Fitting an antibody to a DUF4248 protein

A tyrosine on a helix, next to a second tyrosine and near several glutamates, marks the binding site on our target, a DUF4248 domain-containing protein from Flavobacteriia. The binder is an antibody Fv with a heavy chain (HC) and a light chain (LC). Every structure and change in binding here is predicted, not measured.

Target sequence: MYRIVIYPSDIVILTGKSESYARKEIQNLKKELDKKPCQKVTIKEYCVYYGFDLHEVTAVLSKFEIKQAS

Starting design: VH: EVQLLESGGGLVQPGGSLRLSCAASGFDFSYKRMSWVRQAPGKGLEWVSSISLRRGTTYYADSVKGRFTISRDNSKNTLYLQMNSLRAEDTAVYYCAREMRDPYTGDFFMDVWGQGTTVTVSS VL: QAVLTQPASLSASPGASASLTCTLRSGLSVGGNNIYWYQQKPGSPPQYLLRYYSDSNKQQGSGVPSRFSGSKDASANAGILLISGLQSEDEADYYCMIYHDDAFVFGGGTKLTVL

Backbone model:
Amino acid sequence: MYRIVIYPSDIVILTGKSESYARKEIQNLKKELDKKPCQKVTIKEYCVYYGFDLHEVTAVLSKFEIKQAS
Amino acid sequence: EVQLLESGGGLVQPGGSLRLSCAASGFDFSYKRMSWVRQAPGKGLEWVSSISLRRGTTYYADSVKGRFTISRDNSKNTLYLQMNSLRAEDTAVYYCAREMRDPYTGDFFMDVWGQGTTVTVSS
Amino acid sequence: QAVLTQPASLSASPGASASLTCTLRSGLSVGGNNIYWYQQKPGSPPQYLLRYYSDSNKQQGSGVPSRFSGSKDASANAGILLISGLQSEDEADYYCMIYHDDAFVFGGGTKLTVL
């Protein structure tokens, strides 16, 4: 089971864009979903909104975390 | 089987009102920004209005501001367009469209379109 | 003043290529914009074909054949839809679109005839 919350570093991995861009996109999606400041954006929500395949995204992010830990 | 099905079109006199509906299925409606686009007979495409996900922020073309109201009912998977003070130039096929956000640019674009419903404004 | 200008019509032979242009008005740069392309056949709604920003930043719509591709001509300030190996089913209206200032702006459309 992979983690649920999407972070700016995940968006950098998936898009190759800057961390500043990634933080801005997370804030935009929180606003679009009418989330309170304490609520997080999930990887699934990100995938649905941007049209990514959840399984492909989870696989990519999992491989990146394993590589960094070694 | 993503489907968008518009209804509510018809013949109306100038100054009249109509309410269009768009029934959505095959996707999580509450996570998608939605829009209306119209096409006058023999003419091109003209964006009319958009509405955001759950917050419901609305956007309108200048040609319809103050006359048209976009809304959504996420519990019914339905998008609406209330059209008031109709004019002859509002005569068109009205399409419901699902928007997608491009992760690389932050643009929106329409990836799925409905069949359209025809509005005719004539005396 | 039109934001996007497309020629009203274009003809090409089966098996040939067609190059459809979408010119941005003065004050907008094609280099700074995604150019989105839609196909519409008579009696049908538009369908998303593709978008083009650069060779490294582009997307083909689901099920859209690889013979459809996008490019840009910076000197003409134009986006280009290239259709190679033209088939009779490619006869349709083609619209370009940009997302600008929280609005969608469509070109006037090009009617492609395959003769």
């Amino acid at each position: 089971m992979y983690r649920i919350v999407i972070y700016p570093s995940d968006i950098v991995i998936l898009t190759g864009k800057s961390e500043s861009y990634a933080r801005k996109e997370i804030q935009n999606l929180k606003k679009e979903l009418d989330k309170k400041p304490c609520q997080k954006v999930t990887i699934k929500e990100y995938c649905v909104y941007y049209g990514f395949d959840l399984h492909e995204v989870t696989a990519v992010l999992s491989k990146f975390e394993i590589k960094q830990a070694s | 089987e993503v489907q968008l099905l518009e209804s509510g079109g018809g013949l109306v006199q100038p100054g009249g009102s109509l309410r269009l509906s768009c029934a959505a299925s095959g996707f999580d409606f509450s996570y998608k920004r939605m829009s209306w686009v119209r096409q006058a007979p023999g003419k091109g495409l003209e964006w009319v209005s958009s509405i955001s996900l759950r917050r419901g922020t609305t956007y309108y073309a200048d040609s319809v501001k103050g006359r048209f109201t976009i809304s959504r009912d996420n519990s019914k998977n339905t998008l609406y367009l209330q059209m008031n003070s109709l004019r002859a130039e509002d005569t068109a096929v009205y399409y419901c469209a699902r928007e997608m956000r491009d992760p690389y640019t932050g643009d929106f674009f329409m990836d799925v379109w409905g069949q359209g419903t025809t509005v005719t404004v004539s005396s | 003043q039109a934001v996007l200008t497309q020629p009203a019509s274009l003809s090409a032979s089966p098996g040939a290529s067609a190059s459809l242009t979408c010119t941005l008005r003065s004050g907008l740069s094609v280099g700074g914009n995604n150019i989105y392309w839609y196909q519409q056949k008579p009696g049908s709604p538009p369908q998303y074909l593709l978008r083009y920003y650069s060779d490294s930043n582009k997307q083909q719509g689901s099920g859209v054949p690889s013979r459809f591709s996008g490019s840009k001509d910076a000197s003409a300030n134009a986006g280009i839809l290239l259709i190679s190996g033209l088939q009779s089913e490619d006869e349709a209206d083609y619209y370009c679109m940009i997302y600008h200032d929280d609005a969608f702006v469509f070109g006037g459309g090009t009617k492609l005839t395959v003769l």

Numbering is sequential along each chain, with no antibody scheme applied. That tyrosine is target Tyr50, and the HC's third loop, CDR-H3, lies against it.

Is HC Lys32Tyr + HC Met100Ala + LC Asn33Tyr + LC Ala103Ser better than the start, worse, or a tie? Far worse, by prediction. In the start, HC Lys32 in CDR-H1 hydrogen-bonds to the backbone of target Val48, and HC Met100 rests on target Tyr50 and Gly51. Neither LC residue makes steady contact. The variant cannot be placed reliably on the target, so the cause stays open.

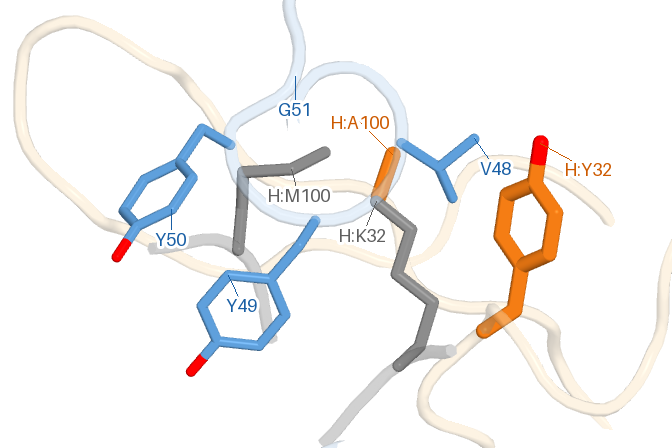
HC Lys32Tyr + HC Met100Ala beside target Val48 to Gly51, with old side chains gray, new ones orange and target residues blue. Dashes in these pictures mark polar contacts in a single prediction; the text goes by what most predictions agree on, which may be fewer bonds.

Does HC Tyr31Phe + HC Arg55Asp + HC Met100Gln do anything to binding? Yes, it greatly weakens predicted binding, leaving no dependable pose. HC Tyr31 originally presses against target Leu33, Glu45 and Val48, while HC Arg55 in CDR-H2 bonds backbone to backbone with target Glu32. An aspartate might repel that glutamate, but this round does not isolate it.

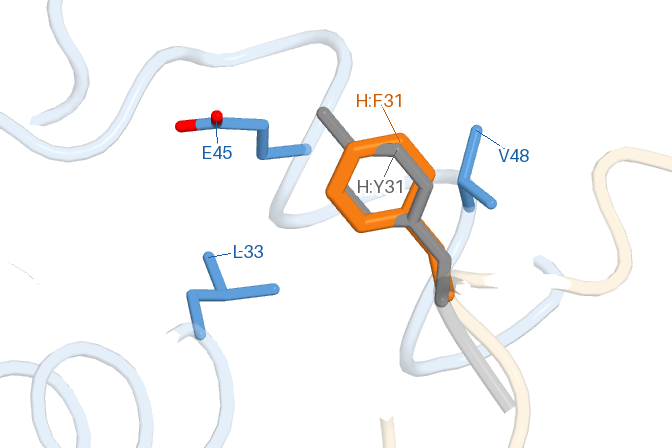
HC Tyr31Phe with target Leu33, Glu45 and Val48.

Is HC Tyr31Lys + HC Arg55Asp + HC Asp102Ile + HC Tyr104Trp a gain or a loss? Seemingly a large loss in modelled binding. Beforehand, HC Asp102 grazes target Tyr21 and Tyr50, and HC Tyr104 lies on target Thr15 with a backbone hydrogen bond to Lys17. Removing one ring and enlarging another may spoil the fit, though the new contacts are too uncertain to tell.

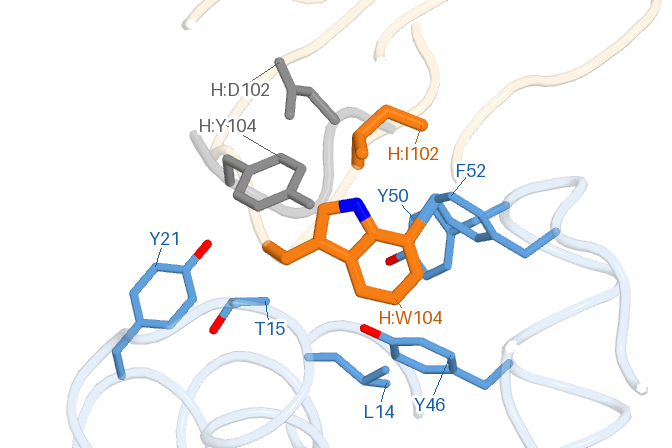
HC Tyr104Trp + HC Asp102Ile near target Thr15, Tyr21 and Tyr50.

What does HC Arg101Lys + HC Asp102Val + HC Pro103Phe do to affinity? It sharply reduces predicted affinity. HC Arg101 normally forms a salt bridge with target Glu25 and leans on Tyr49 and Tyr50, while HC Pro103 nestles against target Tyr50 and Phe52. Phenylalanine may be too bulky there, but no trustworthy pose emerges to confirm it.

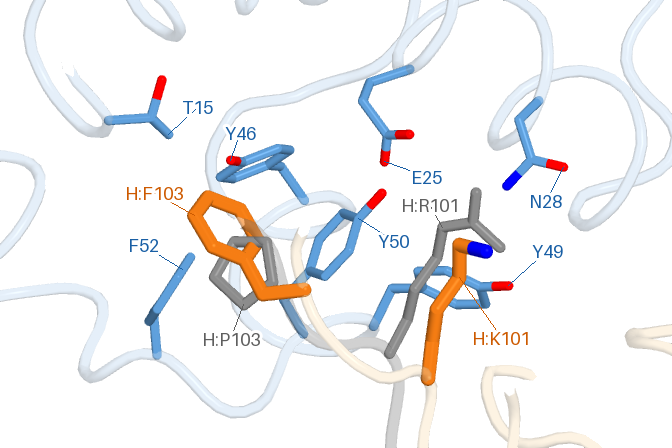
HC Pro103Phe + HC Arg101Lys near target Glu25, Tyr49, Tyr50 and Phe52.

Better, worse or a tie for HC Tyr31Phe + HC Lys32Ser + HC Ser52Asp + HC Met100Gly? Much worse, as computed, and its placement is unresolved. HC Ser52 only brushes target Glu32, so aspartate could bring like charges together. Shortening HC Lys32 and HC Met100 may also sacrifice their contacts.

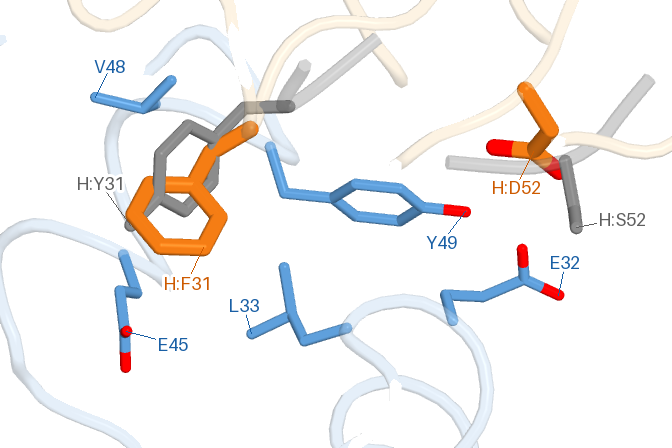
HC Tyr31Phe + HC Ser52Asp near target Glu32, Leu33, Glu45 and Val48.

Does HC Arg101His alone affect binding at all? Yes, it severely weakens modelled binding, and no reliable pose remains. Histidine is shorter than arginine and mostly uncharged, so it probably cannot span target Tyr49 and Tyr50 while pairing with Glu25. The start is still the best design so far.

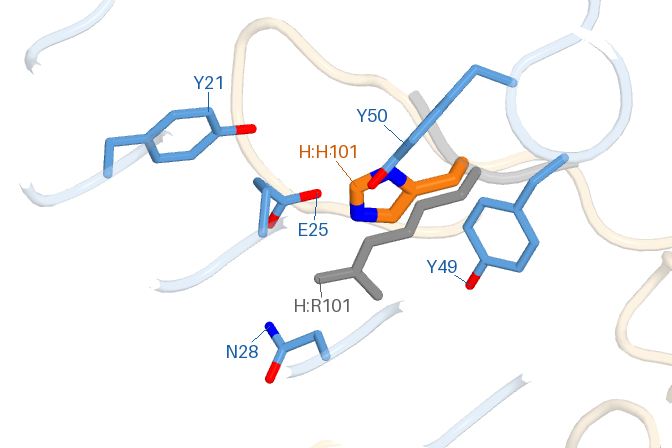
HC Arg101His with target Glu25, Tyr49 and Tyr50.

Would you call HC Met100Gln a gain or a loss? Seemingly a gain in predicted binding, and it is carried forward. Glutamine keeps methionine's contact with target Tyr50, gives up Gly51, and hydrogen-bonds to the backbone of Tyr49 and Tyr50. Those bonds apparently outweigh losses elsewhere: HC Leu53 leaves target Leu33, and HC Arg55 drops its backbone bond to target Glu32. The same replacement appears in the second round, so a losing combination can hide a useful change.

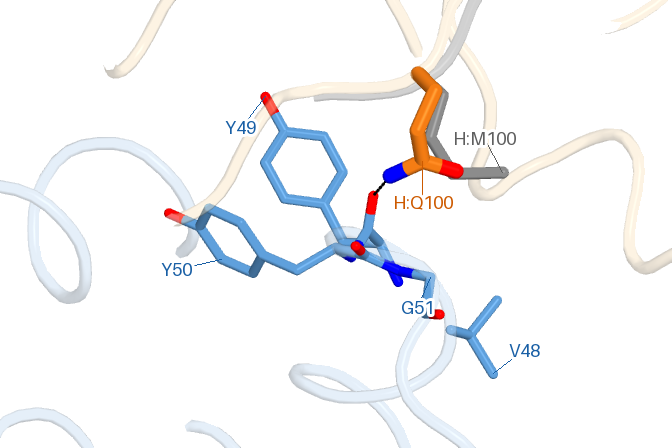
HC Met100Gln with target Val48, Tyr49, Tyr50 and Gly51.

What happens to affinity with HC Thr57Asp + HC Tyr104Phe? Predicted affinity rises, and both replacements stay. HC Phe104 retains the packing against target Thr15 and the backbone bond to Lys17, so the hydroxyl seems dispensable. HC position 57 has no steady contact before or after. The contacts do not explain the gain.

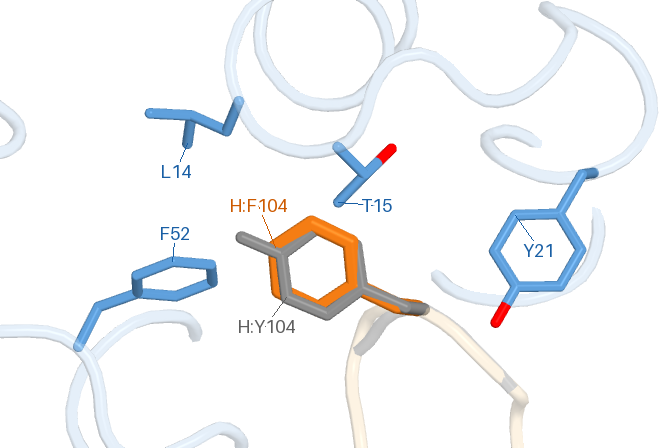
HC Tyr104Phe with target Leu14, Thr15, Tyr21 and Phe52.

Is HC Asp28Ile better, worse or a tie? A predicted tie, so the best design so far is unchanged. Isoleucine settles against target Val48, which aspartate only skims, but HC Arg54 loses its backbone bond to target Glu32. The two effects may cancel.

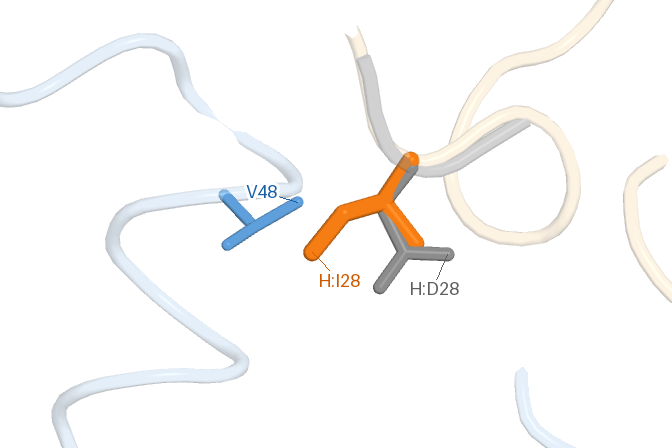
HC Asp28Ile beside target Val48.

Does HC Tyr31Phe + HC Pro103Ala + LC Tyr53Gln change binding? Yes, it strengthens predicted binding, and all three are kept. HC Phe31 gives up tyrosine's hydrogen bond to target Glu45 but preserves the ring's packing. HC Ala103, like proline, fits against target Tyr50 and Phe52 with a backbone bond to Tyr21. LC position 53 makes no lasting contact either way. No new contact accounts for the improvement.

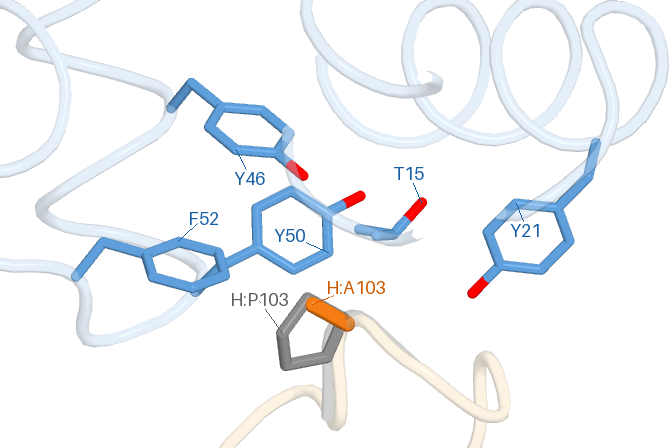
HC Pro103Ala with target Tyr21, Tyr50 and Phe52.

Gain or loss for HC Asp28Ile + HC Arg54Thr + HC Glu99Leu + HC Thr105Val? Seemingly a gain in computed binding, making this the best design so far. HC Ile28 again meets target Val48, while HC Thr54 trades arginine's packing on target Leu33 for faint contact with Glu32 to Asp34. HC position 99 still lacks steady contact, and HC position 105 still grazes target Tyr21. The unchanged HC Arg33 gains a salt bridge to target Glu32. That may drive the improvement, but no single replacement can claim it.

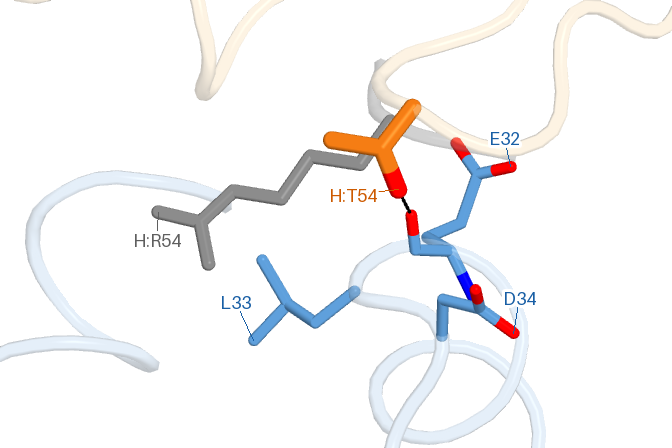
HC Arg54Thr with target Glu32, Leu33 and Asp34.

What does HC Arg55Gly do to affinity? It leaves predicted affinity about the same and is not adopted. Glycine loses arginine's packing on target Asp34, and HC Gln100 stops packing against target Tyr50. HC Leu53 regains target Leu33, perhaps in compensation.

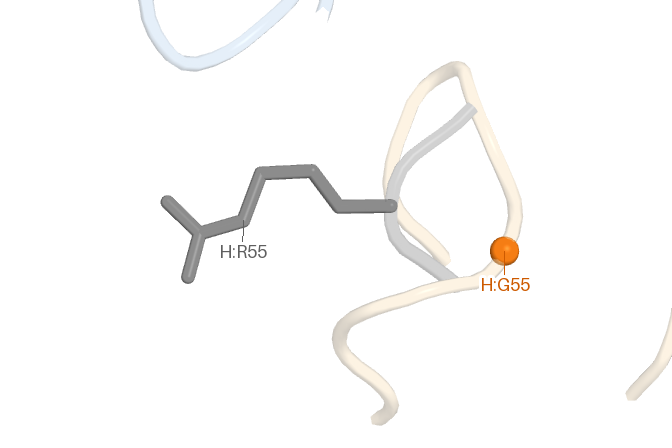
HC Arg55Gly, with the old binder laid onto the new pose and no target residue close enough to draw.

Does HC Leu53Ile + HC Asp102Met come out better, worse or tied? Far worse, by prediction. HC Ile53 keeps leucine's packing on target Glu32 and Tyr49 and adds a backbone bond to Glu32, while HC Met102 loses a faint contact with target Tyr21. Nearby, HC Arg101 loses its salt bridge to target Glu25, HC Ala103 its bond to target Tyr21, and HC Gln100 its packing on target Tyr50. This loosening of CDR-H3 probably outweighs the additions, including a hydrogen bond from HC Arg101 to target Tyr49.

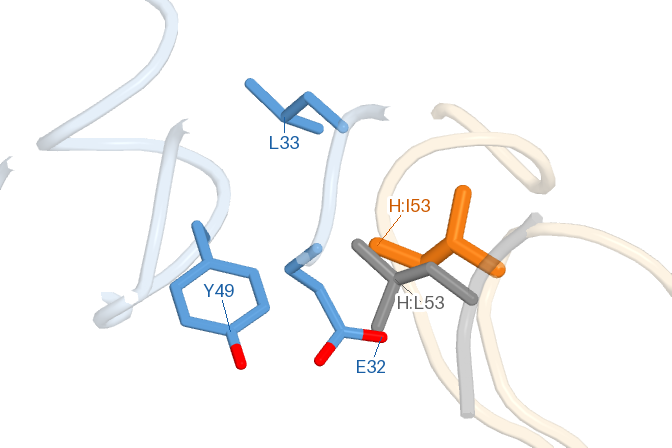
HC Leu53Ile with target Glu32, Leu33 and Tyr49.

Does HC Phe31Asn + HC Ala103Leu + HC Gly106Asp + HC Phe108Leu affect binding? Yes, it greatly weakens predicted binding, and the variant has no credible pose. Both lost rings ordinarily rest on target Tyr49, and HC Ala103 and HC Gly106 make backbone bonds to target Tyr21. Larger side chains may crowd that close approach, though the causes cannot be separated.

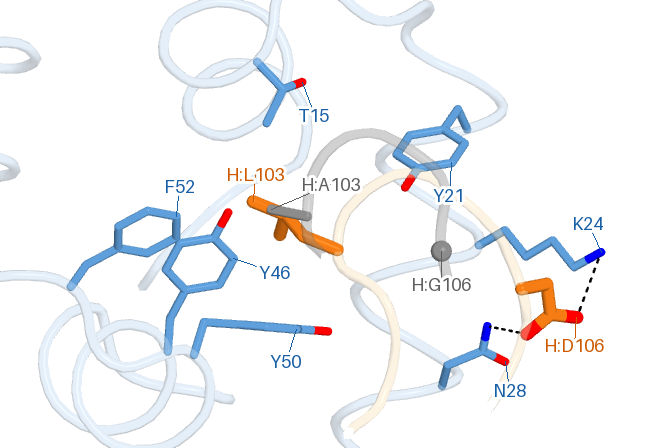
HC Ala103Leu + HC Gly106Asp near target Tyr21, Lys24, Tyr50 and Phe52.

Would you expect a gain or a loss from HC Leu53Tyr? Seemingly a large loss in modelled binding. Tyrosine still touches target Glu32 but exchanges Tyr49 for Leu33, and HC Arg55 comes off target Asp34. The ring may be too large for leucine's place.

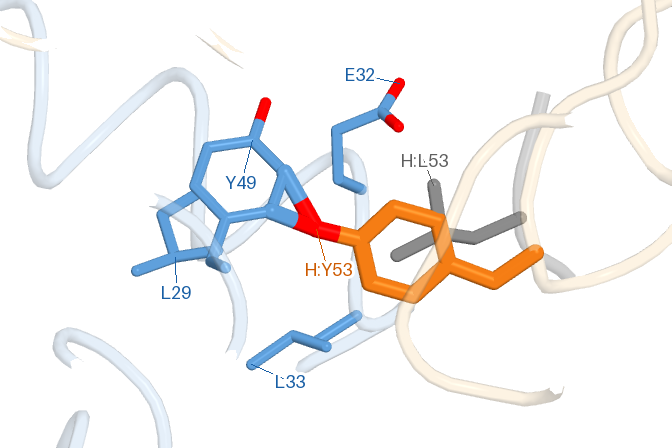
HC Leu53Tyr with target Leu29, Glu32, Leu33 and Tyr49.

The overall best comes from the eleventh round. It is predicted to bind far better than the start, with a confidently modelled interface. It carries HC Asp28Ile + Tyr31Phe + Arg54Thr + Thr57Asp + Glu99Leu + Met100Gln + Pro103Ala + Tyr104Phe + Thr105Val, along with LC Tyr53Gln.

Final design: VH: EVQLLESGGGLVQPGGSLRLSCAASGFIFSFKRMSWVRQAPGKGLEWVSSISLTRGDTYYADSVKGRFTISRDNSKNTLYLQMNSLRAEDTAVYYCARLQRDAFVGDFFMDVWGQGTTVTVSS VL: QAVLTQPASLSASPGASASLTCTLRSGLSVGGNNIYWYQQKPGSPPQYLLRYQSDSNKQQGSGVPSRFSGSKDASANAGILLISGLQSEDEADYYCMIYHDDAFVFGGGTKLTVL

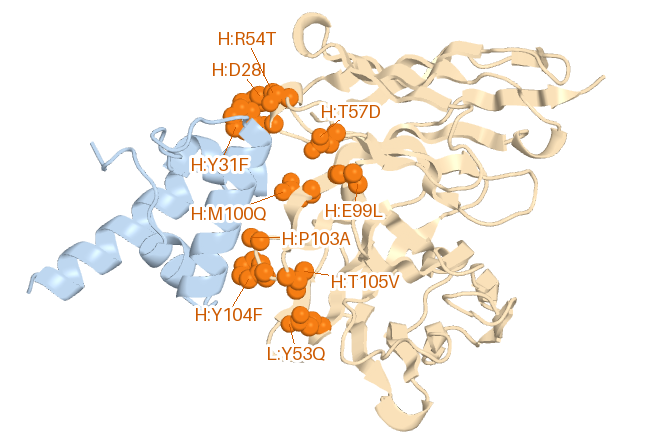
The final complex, with the target pale blue, the binder pale orange and side chains that differ from the start as orange spheres.

The predictions favor a heavy chain gathered around target Tyr49 and Tyr50. Single replacements give the clearest evidence: arginine at HC 101 to reach target Glu25, glutamine at HC 100 to bond with the tyrosines' backbone, and leucine at HC 53 against target Tyr49. Contacts and combined replacements suggest rings at HC 31, 104 and 108, small residues at HC 103 and 106, lysine at HC 32 for the target's backbone, and arginine at HC 33 opposite target Glu32.

The predictions argue against histidine at HC 101 and tyrosine at HC 53. More tentatively, they disfavor aspartate at HC 52 or 55, bulk at HC 103, and hydrophobic substitutes for HC Asp102, all of which appear only in losing combinations.